Mutations in a nanobody designed against UPF0235 protein C0630_08145

The target is UPF0235 protein C0630_08145 from Gammaproteobacteria: MAILSTDWYRWEGDDLLLRLRVQPRAGRDQFVGPYGDQYKVRITAPPVEGKANEHLLRFLAKAFGVSREQVSLISGDSCKNKGFRIQGPRKFPISLTKP

The starting nanobody, numbered sequentially along its chain, is: QVQLQESGGGLVQPGGSLRLSCAASGRVSSTSDMSWFRQAPGKEREFVAVATGGGSMTFYADSVQGRFTVSRDDAKNTVYLQMNSLKPEDTAVYYCAITEPGRDVYDPDYWGQGTQVTVSS

The two are predicted to dock like this:
Amino acid sequence: MAILSTDWYRWEGDDLLLRLRVQPRAGRDQFVGPYGDQYKVRITAPPVEGKANEHLLRFLAKAFGVSREQVSLISGDSCKNKGFRIQGPRKFPISLTKP
Amino acid sequence: QVQLQESGGGLVQPGGSLRLSCAASGRVSSTSDMSWFRQAPGKEREFVAVATGGGSMTFYADSVQGRFTVSRDDAKNTVYLQMNSLKPEDTAVYYCAITEPGRDVYDPDYWGQGTQVTVSS
């Protein structure tokens, strides 16, 4: 069944889980689009350990209308393929469906 | 308090398989993330895999993607790591960990005692 092979997001109750492919050193923070089983995002932060992660946490919190504490890193601490949890998003900067 | 105990480690030849289990005692929320880390001699502990609350999504380190599968049985408060196509570089002590909801998986709230996996001919 092909419907699960490209999922870059899932819901666990009211929490949104994301698989992101991160491109650092961009001119601006920007959601780009689906990329395989990930969603590509550009960020202005340099590819320095810790800086990119903290930048993403703040960017995602703002974009999804939640506080910084409602966004957490699940996977990809030191790589471009990162997983995040967003608790109770209130804004949707990208197209997705909640079942 | 939560206590974690890993089992299933051992000595295996390259290309072989092992299945690790980690049983949690105490109160574990079904929304907690259950993860595996490993530490080879002389190296820092590194992330291997995570099954998110209820197991709806899994994430893997690049080095194990496609070879390892994490799963969980919430009725038994147990997380599993199926390790296939094992390589010598997979030799390490494997630790399970639990991260309470909303916390970073890389800063777990509870750690297991570890189980040795050795991949050698």

All structures and effects on binding are computed predictions, not measurements.

What does Y106G do in the nanobody's CDR3? Predicted binding is improved. Tyr106 lies against the target's Leu73, Ser75 and Asp77 and hydrogen bonds to the backbone of Gly76 and Asp77, whereas glycine makes no lasting contact. Losing contacts does not explain the gain, though glycine may let the loop settle more easily. This mutant becomes the reference, the design on which the next mutations are made and judged.

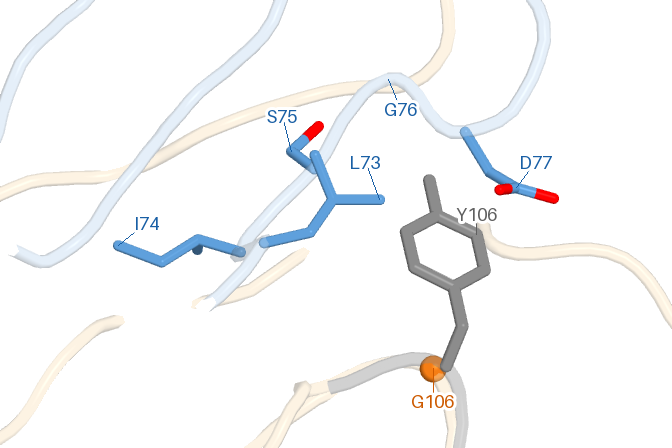
Y106G beside target residues Leu73 to Asp77, with the old side chain in gray, the new residue in orange and the target in blue. In every panel, a dashed line is a polar contact in that particular model; the description keeps to bonds found in a majority of the models.

How does V50N+T52S+G102R+D104F, spanning CDR2 and CDR3, fare? It ranks far lower and is dropped. In the reference, Thr52 hydrogen bonds to the target's Glu12 and touches its Leu17 and Ile74, Asp104 bonds to the backbone of target Leu73, and Val50 and Gly102 only graze the surface. The mutant cannot be placed reliably on the target, and no single mutation can be blamed.

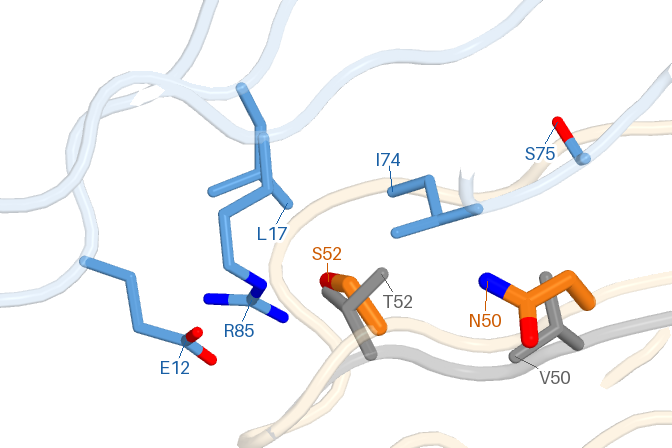
T52S and V50N with target residues Glu12, Leu17, Ile74, Ser75 and Arg85.

What follows from S56K in CDR2? Predicted binding is essentially unchanged, and the reference keeps serine. Ser56 touches and hydrogen bonds to target Glu12. Lysine rests against the target's Arg10 and Glu12, with a backbone hydrogen bond to the latter. No salt bridge appears, which may be why the added positive charge brings no benefit.

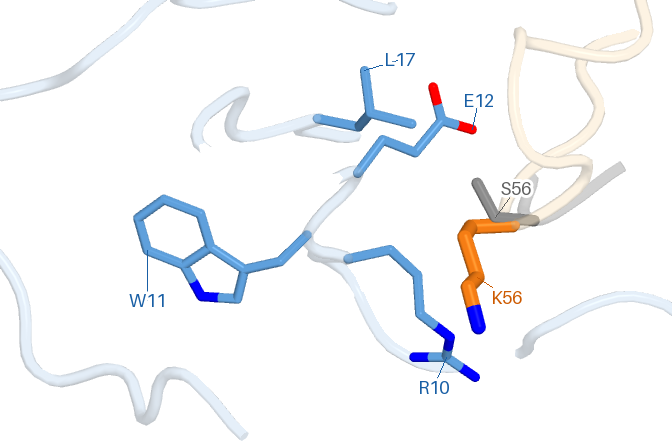
S56K with target residues Arg10, Trp11, Glu12 and Leu17.

What is the effect of V50D in CDR2? It is predicted to be severely damaging, so valine stays. Val50 only brushes target Ile74, yet with aspartate no convincing complex emerges. A charge beside this nonpolar side chain is probably costly to bury, or it may disturb the nanobody itself.

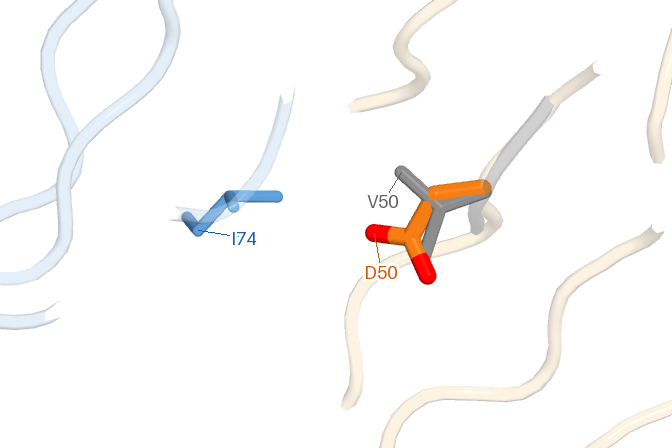
V50D, overlaid on the reference pose, near target Ile74.

How does D33L+F59W+D104L, with a mutation in each CDR, compare? The predicted effect is strongly negative, and the set is discarded. It removes Asp33's salt bridge to target Arg85 and the side chain with which Asp104 can bond to target Leu73. It also enlarges Phe59, which sits among the target's Arg19, Ile74, Ser75 and Gly83. The resulting complex is too uncertain to show which change matters.

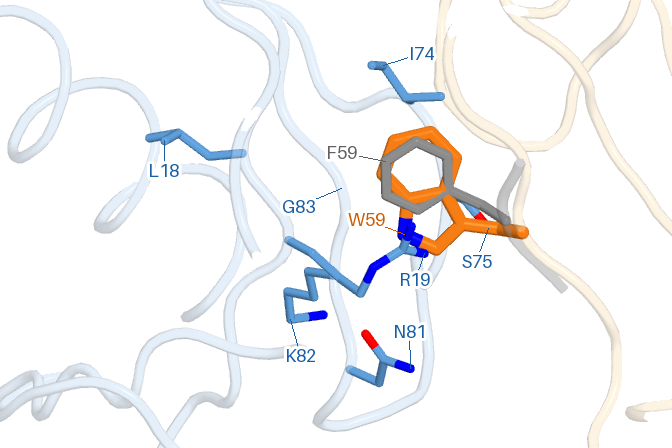
F59W among target residues including Arg19, Ile74, Ser75 and Gly83.

What happens with G102D in CDR3? Predicted binding is sharply reduced, and glycine is retained. Gly102 skims the target's Ser72, Arg85 and Gln87, while the mutant has no dependable bound arrangement. Although the nearby arginine offers an opposite charge, the loop may need glycine's small size or backbone freedom.

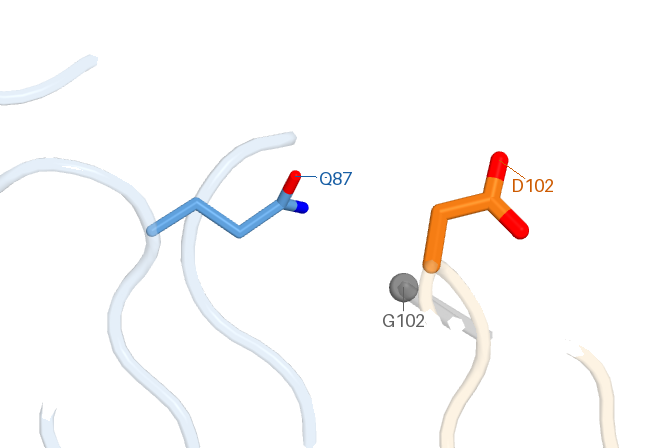
G102D, overlaid on the reference pose, near target Gln87.

Where does G54S in CDR2 rank? It ranks higher and becomes the reference. Gly54 has no stable contact, whereas serine rests against target Glu12, and the nanobody's Asp104 gains packing against target Leu73. A small polar side chain plausibly suits the space beside the glutamate.

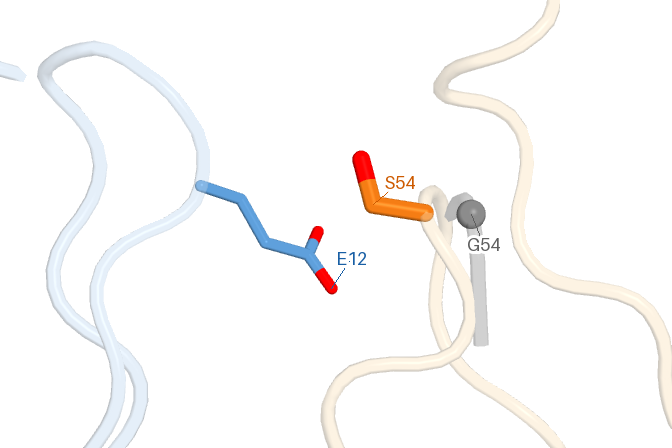
G54S beside target Glu12.

What does V105I do in CDR3? It is predicted to impair binding greatly and is not kept. Val105 lies against target Ile74 and forms a main-chain hydrogen bond with the backbone of target Leu73, a strand residue. Isoleucine keeps the packing but loses the bond, suggesting that its extra carbon holds the backbones apart.

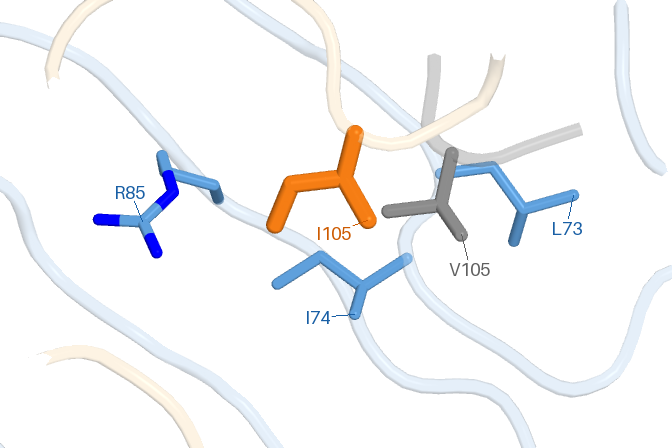
V105I with target residues Leu73, Ile74 and Arg85.

How does D33L+T52I+P101Y, spread over all three CDRs, fare? It is predicted to be advantageous and becomes the reference. Asp33 gives up its salt bridge to target Arg85, but also its closeness to the like-charged Glu12. Leu33 and Ile52 both meet target Ile74, while nanobody positions 52 and 56 lose their hydrogen bonds to Glu12.

Unlike Pro101, which has no steady partner, Tyr101 lies across the target's Asp15, Arg85 and Gln87 and hydrogen bonds to Asp15. The nanobody's Thr31 adds a backbone hydrogen bond to that arginine. Broader packing may outweigh the lost polar contacts, but the credit belongs to the set.

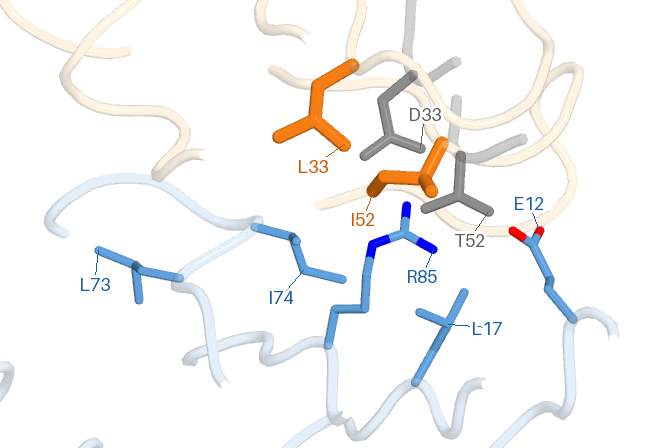
T52I and D33L with target residues Glu12, Leu17, Leu73, Ile74 and Arg85.

What comes of V28T+L33G+D104N+P108A, in CDR1 and CDR3? The predicted effect is positive, and all four pass into the reference. Positions 28 and 108 have no lasting contact before or after, and Gly33 gives up leucine's contact with target Ile74. Asn104 preserves aspartate's packing and hydrogen bond to target Leu73, while Tyr101 gains a hydrogen bond to target Gln87. That bond may help, but the contacts do not single out a mutation.

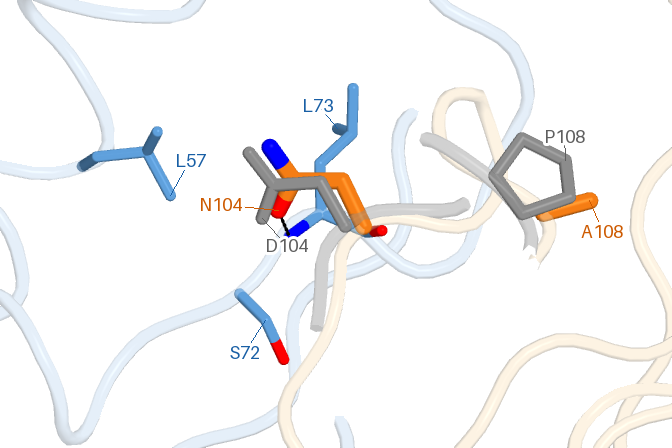
D104N and P108A with target residues Leu57, Ser72 and Leu73.

How does F59N in CDR2 compare? It ranks far below the reference, which stands. The Phe59 ring now touches the target's Arg19, Ile74, Ser75, Lys82 and Gly83. With asparagine the nanobody finds no well-defined position, presumably because a short polar amide cannot replace that broad nonpolar surface.

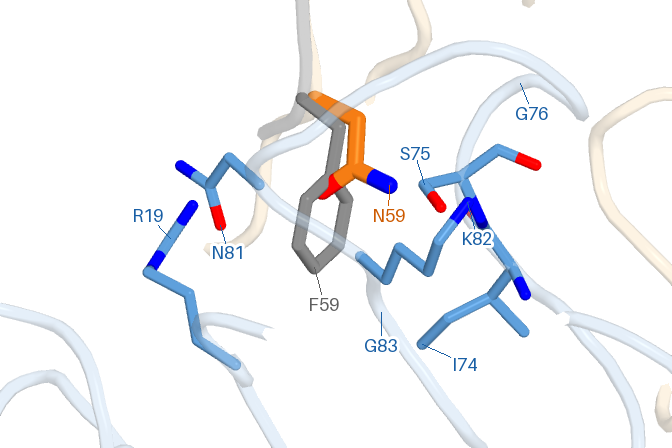
F59N, overlaid on the reference pose, near target Arg19, Ile74, Ser75, Lys82 and Gly83.

What is the effect of Y101I in CDR3? It is predicted to be tolerated, ranking about level, and tyrosine stays. Isoleucine loses tyrosine's hydrogen bonds to the target's Asp15 and Gln87 but still lies against Arg85 and Gln87. The nanobody may compensate elsewhere: Ser32 gains a backbone hydrogen bond to target Arg85, and Ile52 reaches target Leu17.

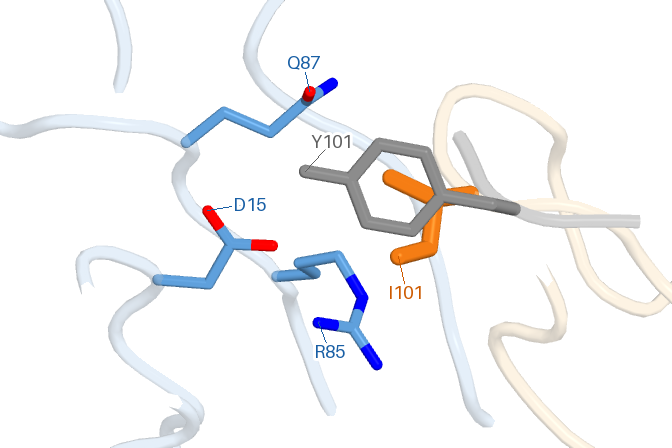
Y101I with target residues Asp15, Arg85 and Gln87.

What happens with F59V? Predicted binding is greatly reduced, so the mutation is dropped. Valine loses all of the ring's partners and touches only target Asn81, probably being too short to span the same surface. New contacts from the nanobody's Val50, Ile52 and Ser56 to the target's Ser75, Leu17 and Glu12, respectively, do not make up the difference.

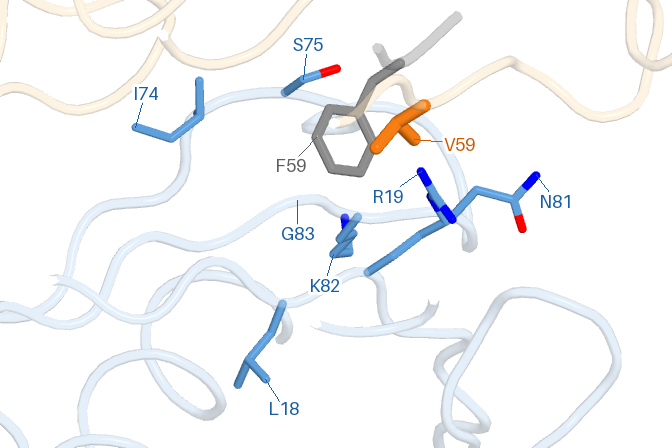
F59V among target residues including Arg19, Ile74, Ser75 and Asn81.

Where does R103L in CDR3 rank? It ranks much lower, and arginine remains. Arg103 makes only glancing contact with the target's Ser72 and Leu73, yet the leucine mutant yields no trustworthy complex. The contacts do not explain this; arginine may help maintain the loop's shape.

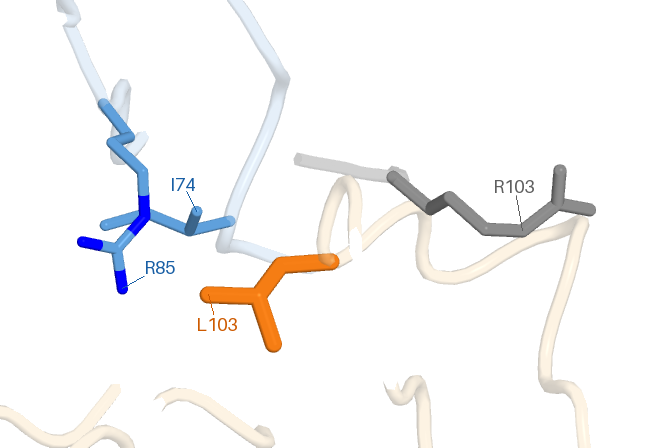
R103L, overlaid on the reference pose, near target Ile74 and Arg85.

What does G102V do? It is predicted to be highly damaging and is set aside. Gly102 lightly touches the target's Ser72 and Gln87, whereas valine presses against its Ile74. Ile52 gains contact with target Leu17, but framework residue Phe47 leaves the target's Gly76 and Cys79, and Tyr101 loses its packing on target Asp15. As with aspartate, there seems to be no easy way to accommodate a side chain here.

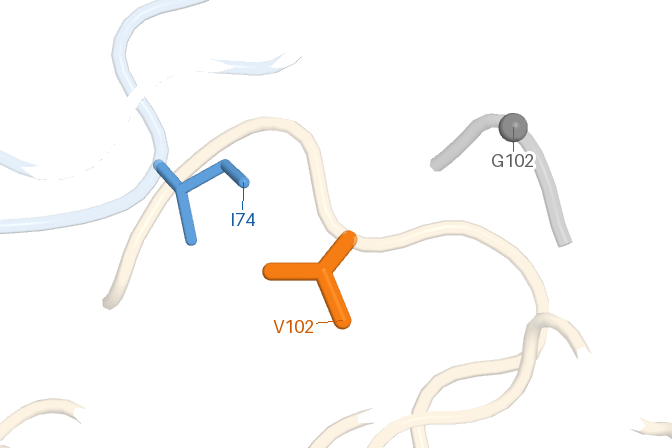
G102V near target Ile74, with the reference nanobody overlaid on the mutant's pose.

How does V50L+G53Y+G102L, in CDR2 and CDR3, fare? It is predicted to impair binding severely, and the reference is retained. All three original residues sit at the edge of contact: Val50 by the target's Ile74 and Ser75, Gly53 by its Glu12, and Gly102 by its Ser72 and Gln87. Enlarging them leaves no credible bound structure. Crowding is plausible, and the earlier mutants at 102 suggest that G102L could suffice, though it is not isolated here.

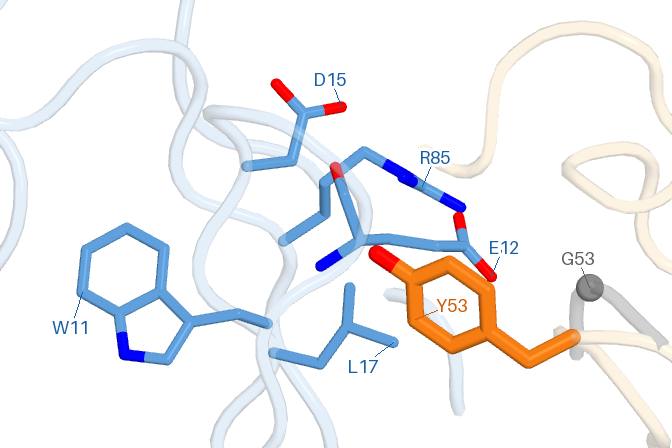
G53Y, overlaid on the reference pose, near target Trp11, Glu12, Asp15, Leu17 and Arg85.

What follows from Y101R? Predicted binding is about unchanged, so tyrosine is kept. Like tyrosine, arginine touches and hydrogen bonds to target Gln87. It forms a salt bridge with target Asp15 but also approaches the positive target Arg85, and these effects may cancel. The nanobody's Ser32 and Ile52 gain the same contacts as with Y101I.

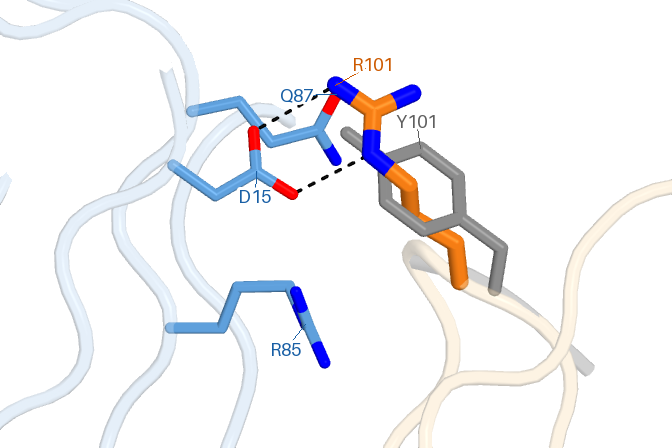
Y101R with target residues Asp15, Arg85 and Gln87.

How does F59L compare? The predicted effect is negative, though less so than with asparagine or valine, and phenylalanine stays. Leucine retains the ring's contacts with the target's Arg19, Ile74, Ser75 and Gly83 but misses Lys82. A fairly large aliphatic side chain appears to be only a partial substitute for the ring.

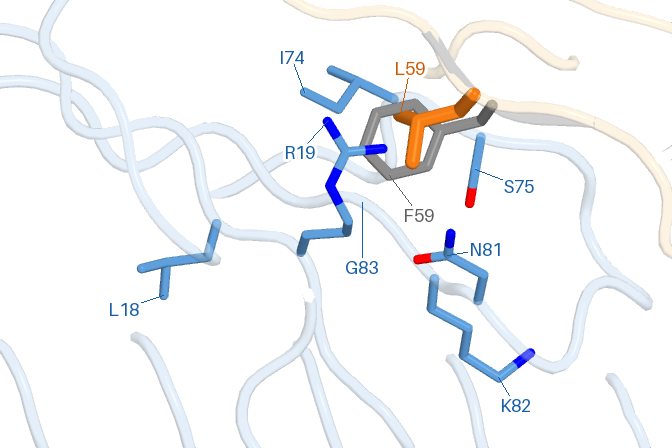
F59L among target residues including Arg19, Ile74, Ser75, Lys82 and Gly83.

The best design overall carries V28T+D33G+T52I+G54S+P101Y+D104N+Y106G+P108A relative to the start. It ranks far higher than the starting nanobody, and its interface is predicted with confidence. Its sequence is: QVQLQESGGGLVQPGGSLRLSCAASGRTSSTSGMSWFRQAPGKEREFVAVAIGSGSMTFYADSVQGRFTVSRDDAKNTVYLQMNSLKPEDTAVYYCAITEYGRNVGDADYWGQGTQVTVSS

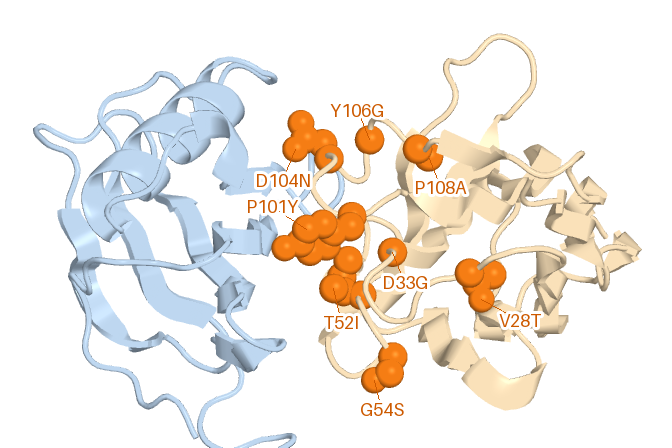
The final complex, with the target in pale blue, the nanobody in pale orange and the side chains that differ from the start as orange spheres.

The predictions favor a binder that surrounds target Ile74 with nonpolar side chains, here Ile52, Phe59 and Val105, and hydrogen bonds to the nearby strands. In CDR2, position 59 does best with phenylalanine, Thr58 makes a backbone hydrogen bond to target Arg19, and Met57 covers the target's Tyr9, Arg10, Leu17 and Arg19. In CDR3, valine at 105 and asparagine or aspartate at 104 bond to the backbone of target Leu73. Position 101, facing the target's Asp15, Arg85 and Gln87, accepts tyrosine, isoleucine or arginine about equally. Framework residues Phe47 and Asp62 meet the target loop from Gly76 to Lys80, although they, like Met57 and Thr58, are untested by mutation.

Around this core, the predictions favor serine at binder position 54, glycine at 102 and 106, and arginine at 103. They disfavor a smaller or polar residue at 59, isoleucine's extra bulk at 105, a negative charge at 50, leucine at 103 and an added side chain at 102.